The site on this target, a DUF6984 domain-containing protein from Gammaproteobacteria, poses a mixed chemical problem. Its strands and loops set acidic and basic side chains among exposed aromatic ones, so a binder has to satisfy both charges while covering nonpolar surface.

Target: MHLLFILEFKHMKDLRSPSQTENAILNILASHEFPGNIEIKNQLNNCKVRTIDKDGSIEIKINADKKRANVKERIPVEAKLETDTYPIYFLLHVIDGYAVELEVYKADSSGYDHINKIENLSKLHVFA

Starting binder, a nanobody of 116 residues: QVQLVESGGGLVQPRGSLRLSCAASGFSSSAAKMSWYRQAPGKEREMVSTISRYGRRTNYSDSVKGRFTISRDNAKNTVYLHMNSLKPEDTAVYYCNALGYFDDPWGQGTQVTVSS

Every structure and outcome here is computed, and none is a laboratory measurement. Numbering runs sequentially along each chain rather than by an antibody scheme. All swaps are in the binder, whose binding loops are CDR1, CDR2 and CDR3. Each variant is made from the running best, initially the starting design, and compared with it.

## Variant 1: positions 33, 58, 101

With glutamine in place of Lys33, tyrosine in place of Thr58 and tryptophan in place of Tyr101, the predicted complex is weaker. In CDR1, Lys33 pairs with target Asp55 and hydrogen-bonds to the backbone of target Lys106. Neutral glutamine does neither, bonding to target Ser109 instead. Tryptophan reaches target Thr51 and Ile52, position 58 stays peripheral, and the binder shifts.

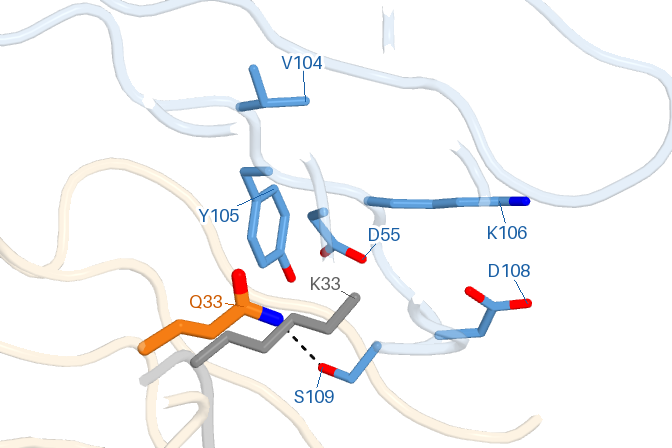
Glutamine (orange) in place of Lys33 (gray), with target residues including Asp55, Tyr105 and Ser109 in blue. Here and below, any dashes link polar atoms that lie close in one sampled model; a bond that most other predictions lack is treated as absent in the text.

## Variant 2: positions 54, 99, 101

Proline in place of Tyr54, tyrosine in place of Leu99 and phenylalanine in place of Tyr101 hurt predicted binding severely. No reliable binding geometry emerges. Removing the CDR2 ring that rests against target Arg74 and His93 is one possible cause.

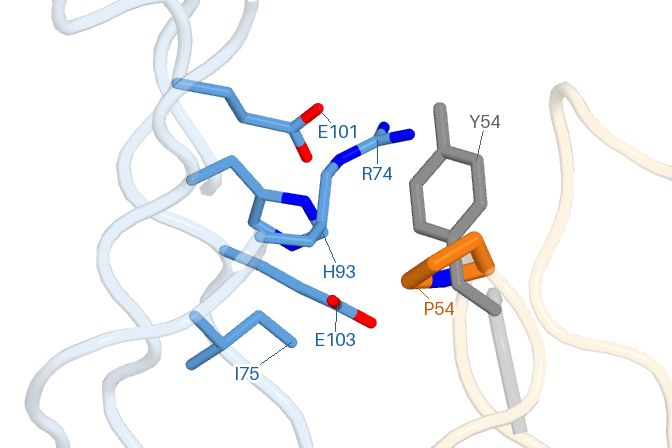
Proline in place of Tyr54, with target Arg74 and His93.

## Variant 3: positions 52, 99, 101

For aspartate in place of Ser52, methionine in place of Leu99 and phenylalanine in place of Tyr101, modelled binding deteriorates sharply. The binder's placement is again uncertain. Ser52, in CDR2, lies against target Tyr105, where a larger side chain may not fit.

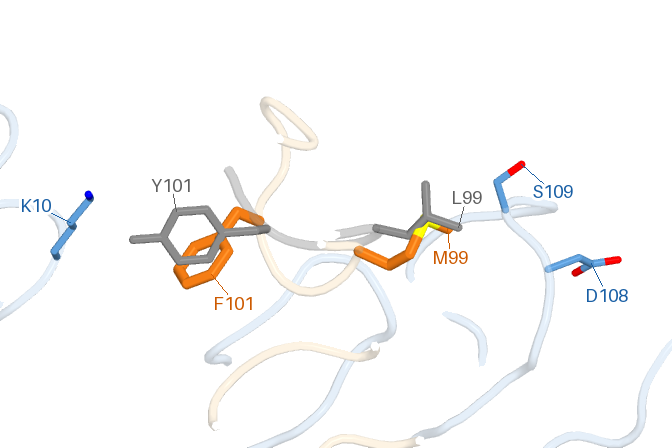
Phenylalanine in place of Tyr101 and methionine in place of Leu99, overlaid on the earlier pose with target Lys10, Asp108 and Ser109.

## Variant 4: positions 57, 102

When valine is introduced in place of Arg57 and lysine in place of Phe102, predicted affinity is about the same. In CDR2, valine gives up the salt bridge to target Glu78 and contact with target Phe127, but still meets target Tyr89 and Tyr105. Position 102 keeps its backbone hydrogen bond to target Lys54, which needs no particular side chain.

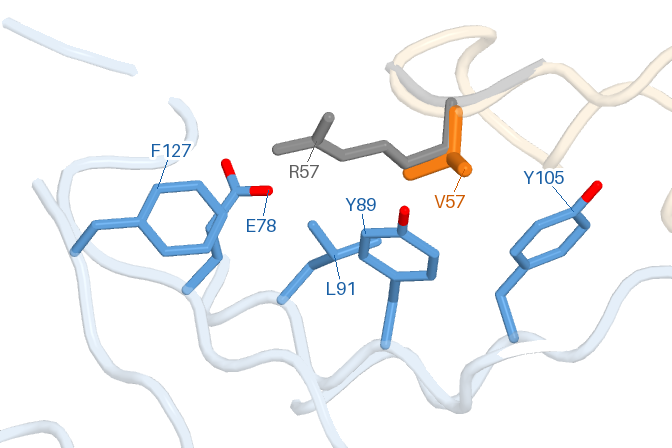
Valine in place of Arg57, with target Glu78, Tyr89 and Tyr105.

## Variant 5: positions 33, 102

Leucine in place of Lys33 and tryptophan in place of Phe102 do great harm to computed binding. Leucine still touches target Tyr105 but cannot reproduce lysine's polar bonds. Tryptophan trades the backbone bond for packing against target Met12 and Lys54.

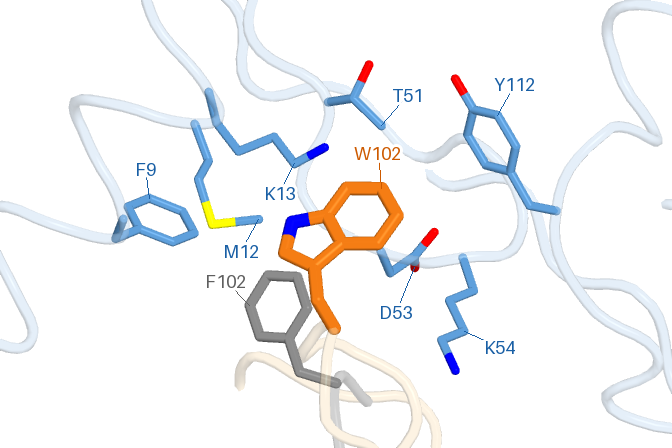
Tryptophan in place of Phe102, with target Met12 and Lys54.

## Variant 6: positions 102, 104

For leucine in place of Phe102 and alanine in place of Asp104, predicted binding persists essentially unchanged. Both CDR3 positions let go of target Lys54, so the salt bridge from Asp104 appears dispensable.

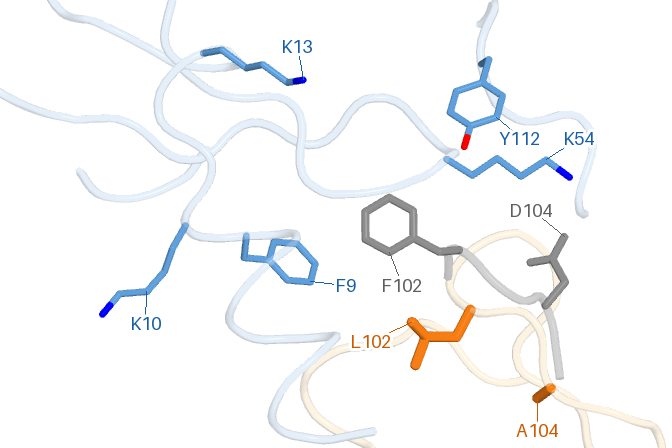
Leucine in place of Phe102 and alanine in place of Asp104, with target Lys54.

## Variant 7: positions 52, 57

With leucine in place of Ser52 and histidine in place of Arg57, the modelled complex is much weaker. It has no dependable arrangement. Since position 57 has already tolerated valine, crowding between residue 52 and target Tyr105 seems the likelier cause.

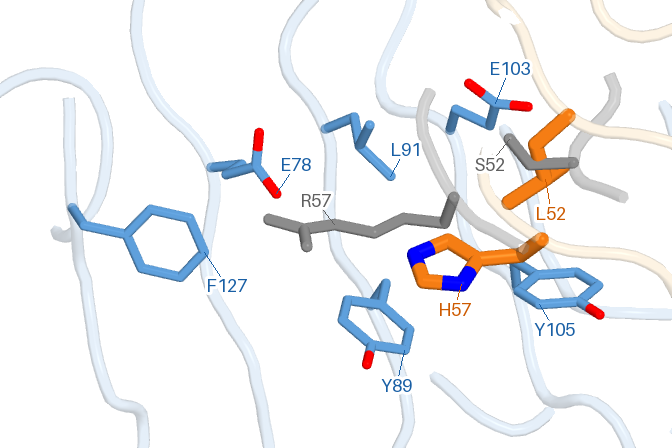
Histidine in place of Arg57 and leucine in place of Ser52, with target Glu78 and Tyr105.

## Variant 8: positions 33, 104

Tyrosine in place of Lys33 and asparagine in place of Asp104 hurt predicted binding. The ring lies against target Asp55 and Tyr105 but offers no positive charge, and asparagine leaves target Lys54. That second loss is tolerated in variant 6, which points toward Lys33.

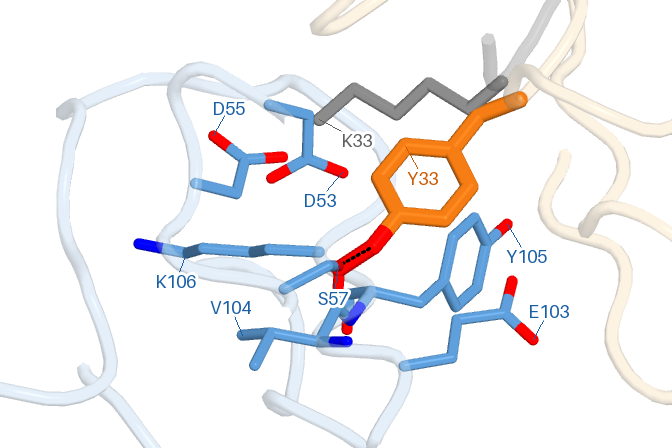
Tyrosine in place of Lys33, with target Asp55 and Tyr105.

## Variant 9: positions 33, 54

For tyrosine in place of Lys33 and valine in place of Tyr54, expected binding deteriorates greatly. No settled pose is found. Losing the ring beside target Arg74 and His93 may compound the loss of lysine's salt bridge.

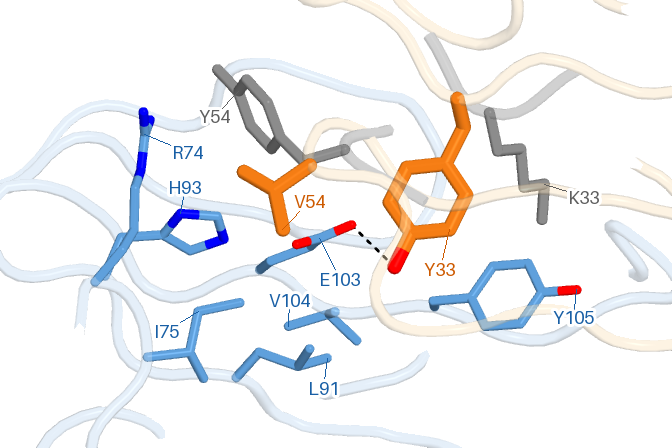
Tyrosine in place of Lys33 and valine in place of Tyr54, with target Arg74, His93 and Tyr105.

## Variant 10: positions 54, 56, 58

When CDR2 takes arginine in place of Tyr54, phenylalanine in place of Arg56 and glycine in place of Thr58, the predicted complex is weaker. The new arginine pairs with target Glu101 but sits near target Arg74, where repulsion may offset the gain. Phenylalanine keeps contact with target Ile75 while forfeiting the salt bridge to target Glu78.

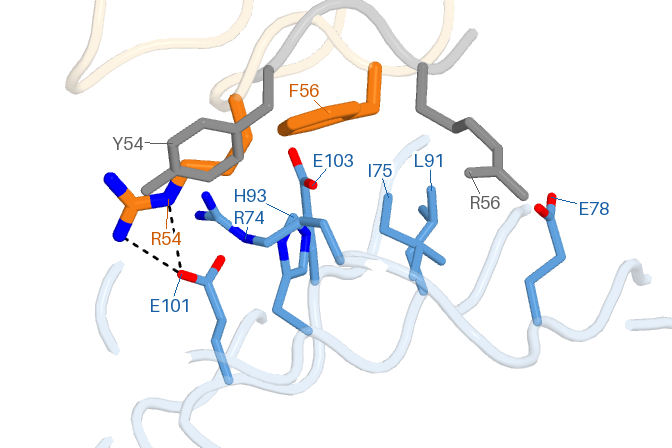
Arginine in place of Tyr54 and phenylalanine in place of Arg56, with target Arg74, Glu78 and Glu101.

## Variant 11: positions 50, 51

Glutamate in place of Thr50 and leucine in place of Ile51 are roughly neutral for computed binding. Like threonine, glutamate hydrogen-bonds to target Tyr105, but its bond to the target backbone moves from Ala107 to Asp108. Leucine has no lasting contact. The binder shifts, apparently exchanging comparable interactions.

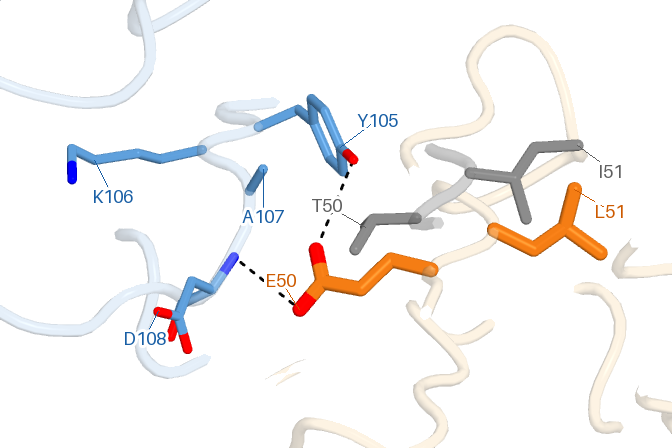
Glutamate in place of Thr50 and leucine in place of Ile51, with target Tyr105, Ala107 and Asp108.

## Variant 12: positions 33, 35, 52

For proline in place of Lys33, aspartate in place of Ser35 and histidine in place of Ser52, predicted binding falls steeply. The binder cannot be placed with confidence. The lost charge at 33 and added bulk at 52, both beside target Tyr105, are plausible but inseparable causes.

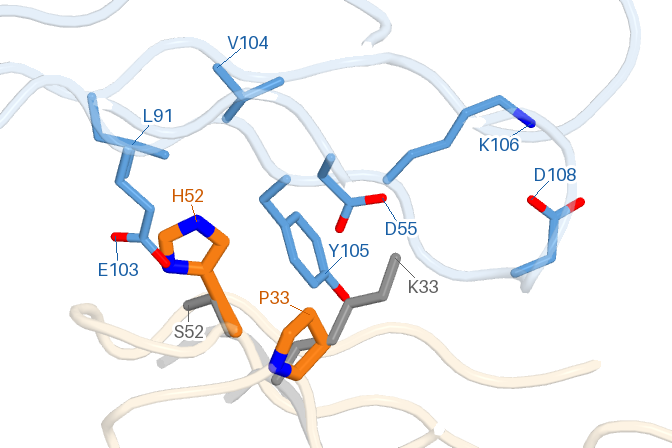
Proline in place of Lys33 and histidine in place of Ser52, overlaid on the earlier pose with target Asp55 and Tyr105.

## Variant 13: positions 99, 104

With asparagine in place of Leu99 and serine in place of Asp104, the modelled complex is tighter. These CDR3 swaps carry forward as the new running best. Their contacts hardly explain why: asparagine only grazes target Lys54, Asp108 and Ser109, and serine drops the salt bridge to Lys54. Elsewhere, the binder's framework Tyr37 comes to rest on target Ser109.

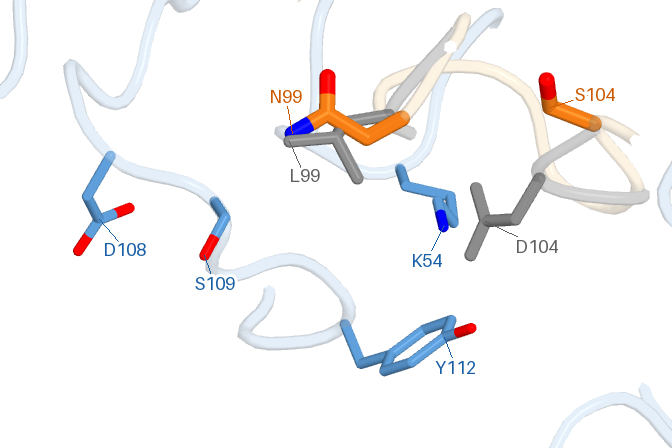
Asparagine in place of Leu99 and serine in place of Asp104, with target Lys54, Asp108 and Ser109.

## Variant 14: positions 99, 102

Glycine in place of Asn99 and valine in place of Phe102 hurt predicted binding. Glycine gains a backbone bond to target Lys54, but valine surrenders most of the ring's packing on target Asp53 and Lys54. Earlier swaps at 102 are tolerated, so losing asparagine may also matter.

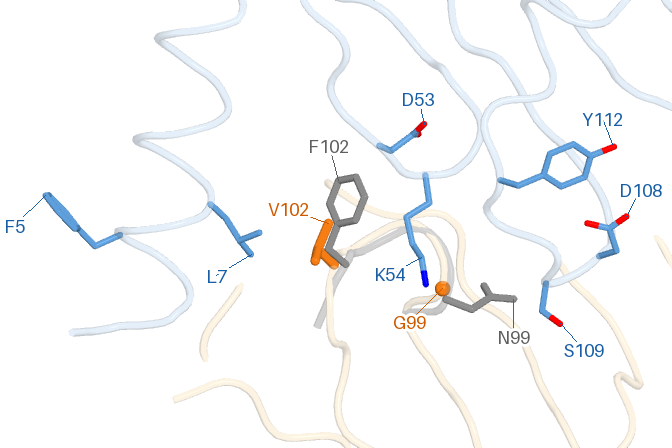
Valine in place of Phe102 and glycine in place of Asn99, with target Asp53 and Lys54.

## Variant 15: positions 31, 53, 101

For arginine in place of Ala31, histidine in place of Arg53 and glutamate in place of Tyr101, computed binding improves. All three swaps enter the running best.

Alanine and tyrosine had only skimmed the target. Now Arg31, in CDR1, forms salt bridges with target Glu59 and Glu101, despite lying near target Arg50. The new CDR3 glutamate pairs with that same Arg50 and bonds backbone to backbone with target Ile52. In CDR2, histidine replaces a salt bridge to target Glu101 with a hydrogen bond and keeps contact with target Glu103. Matching both kinds of charge probably helps, though no swap is tested alone.

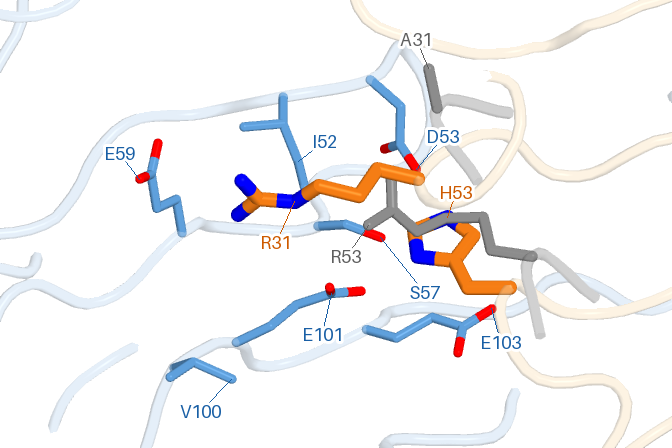
Histidine in place of Arg53 and arginine in place of Ala31, with target Glu59, Glu101 and Glu103.

## Variant 16: positions 52, 58

When phenylalanine is introduced in place of Ser52 and serine in place of Thr58, the predicted complex is far weaker. No credible pose remains. Position 58 only brushes target Tyr105, so bulk at 52 is again the main suspect.

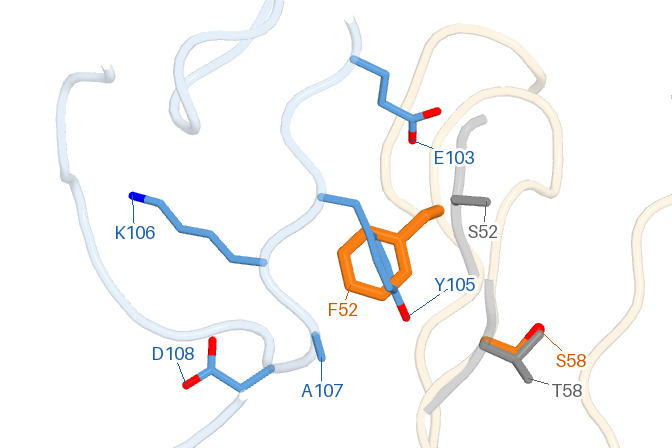
Phenylalanine in place of Ser52 and serine in place of Thr58, overlaid on the earlier pose with target Glu103 and Tyr105.

## Variant 17: positions 29, 57

Phenylalanine in place of Ser29 and tyrosine in place of Arg57 help predicted binding. Both join the running best. Tyrosine exchanges the salt bridge to target Glu78 for a hydrogen bond, and packs against target Tyr89, Leu91 and Tyr105, leaving Phe127. A ring with a polar tip plausibly suits this mixed patch. Position 29, in CDR1, makes no persistent contact before or after.

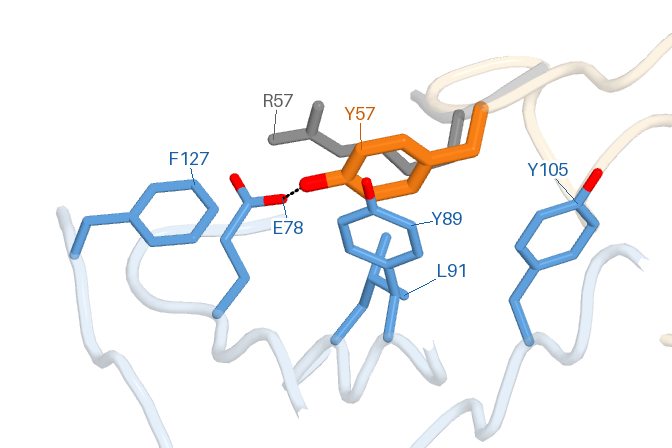
Tyrosine in place of Arg57, with target Glu78, Tyr89, Leu91 and Tyr105.

## Variant 18: positions 54, 56, 59

For serine in place of Tyr54, phenylalanine in place of Arg56 and tyrosine in place of Asn59, modelled binding deteriorates sharply. Serine bonds to target Glu103 but abandons target Arg74 and His93, and phenylalanine cannot pair with target Glu78. Tyr59 bonds to target Tyr86 but loses asparagine's hydrogen bonds to target Tyr105 and Ala107. These CDR2 losses probably add up.

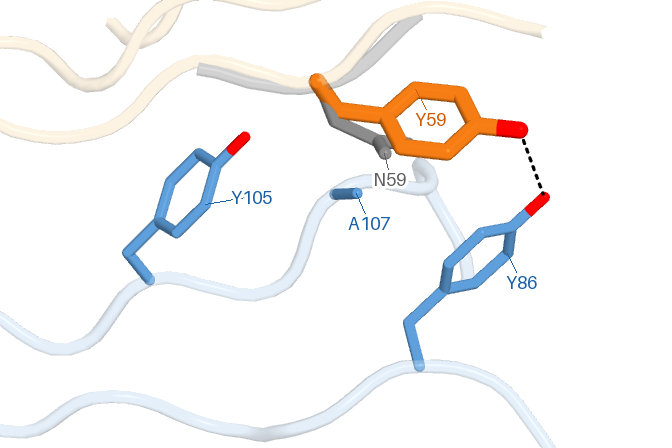
Tyrosine in place of Asn59, with target Tyr86, Tyr105 and Ala107.

## What the target asks of a binder

The best design overall is variant 17, carrying Phe29, Arg31, His53, Tyr57, Asn99, Glu101 and Ser104. Its interface is modelled with confidence, and it is predicted to bind far better than the starting design.

Final binder: QVQLVESGGGLVQPRGSLRLSCAASGFSFSRAKMSWYRQAPGKEREMVSTISHYGRYTNYSDSVKGRFTISRDNAKNTVYLHMNSLKPEDTAVYYCNANGEFDSPWGQGTQVTVSS

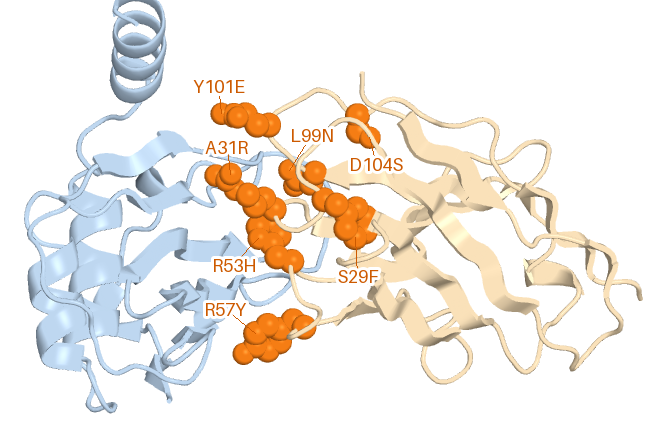
The final complex, with the target pale blue, the binder pale orange and side chains that differ from the start as orange spheres.

The predictions favor a binder built around target Tyr105, with small Ser52, polar Thr50 and Asn59, and aromatic Tyr57 against it. They favor complementary charges around that center: binder Lys33 for target Asp55, binder Arg56 for target Glu78, binder Arg31 for target Glu59, and binder Glu101 for target Arg50. The binder's Tyr54 covers target Arg74 and His93, its His53 bonds to target Glu101, and its Asn99 finally bonds to target Lys54 and Asp55.

Since the swaps come in groups, each preference is an inference. Enlarging Ser52, removing the charge at 33 or 56, and replacing the ring at 54 always accompany weaker predicted binding and are best avoided. Positions 57 and 104, by contrast, can give up their salt bridges.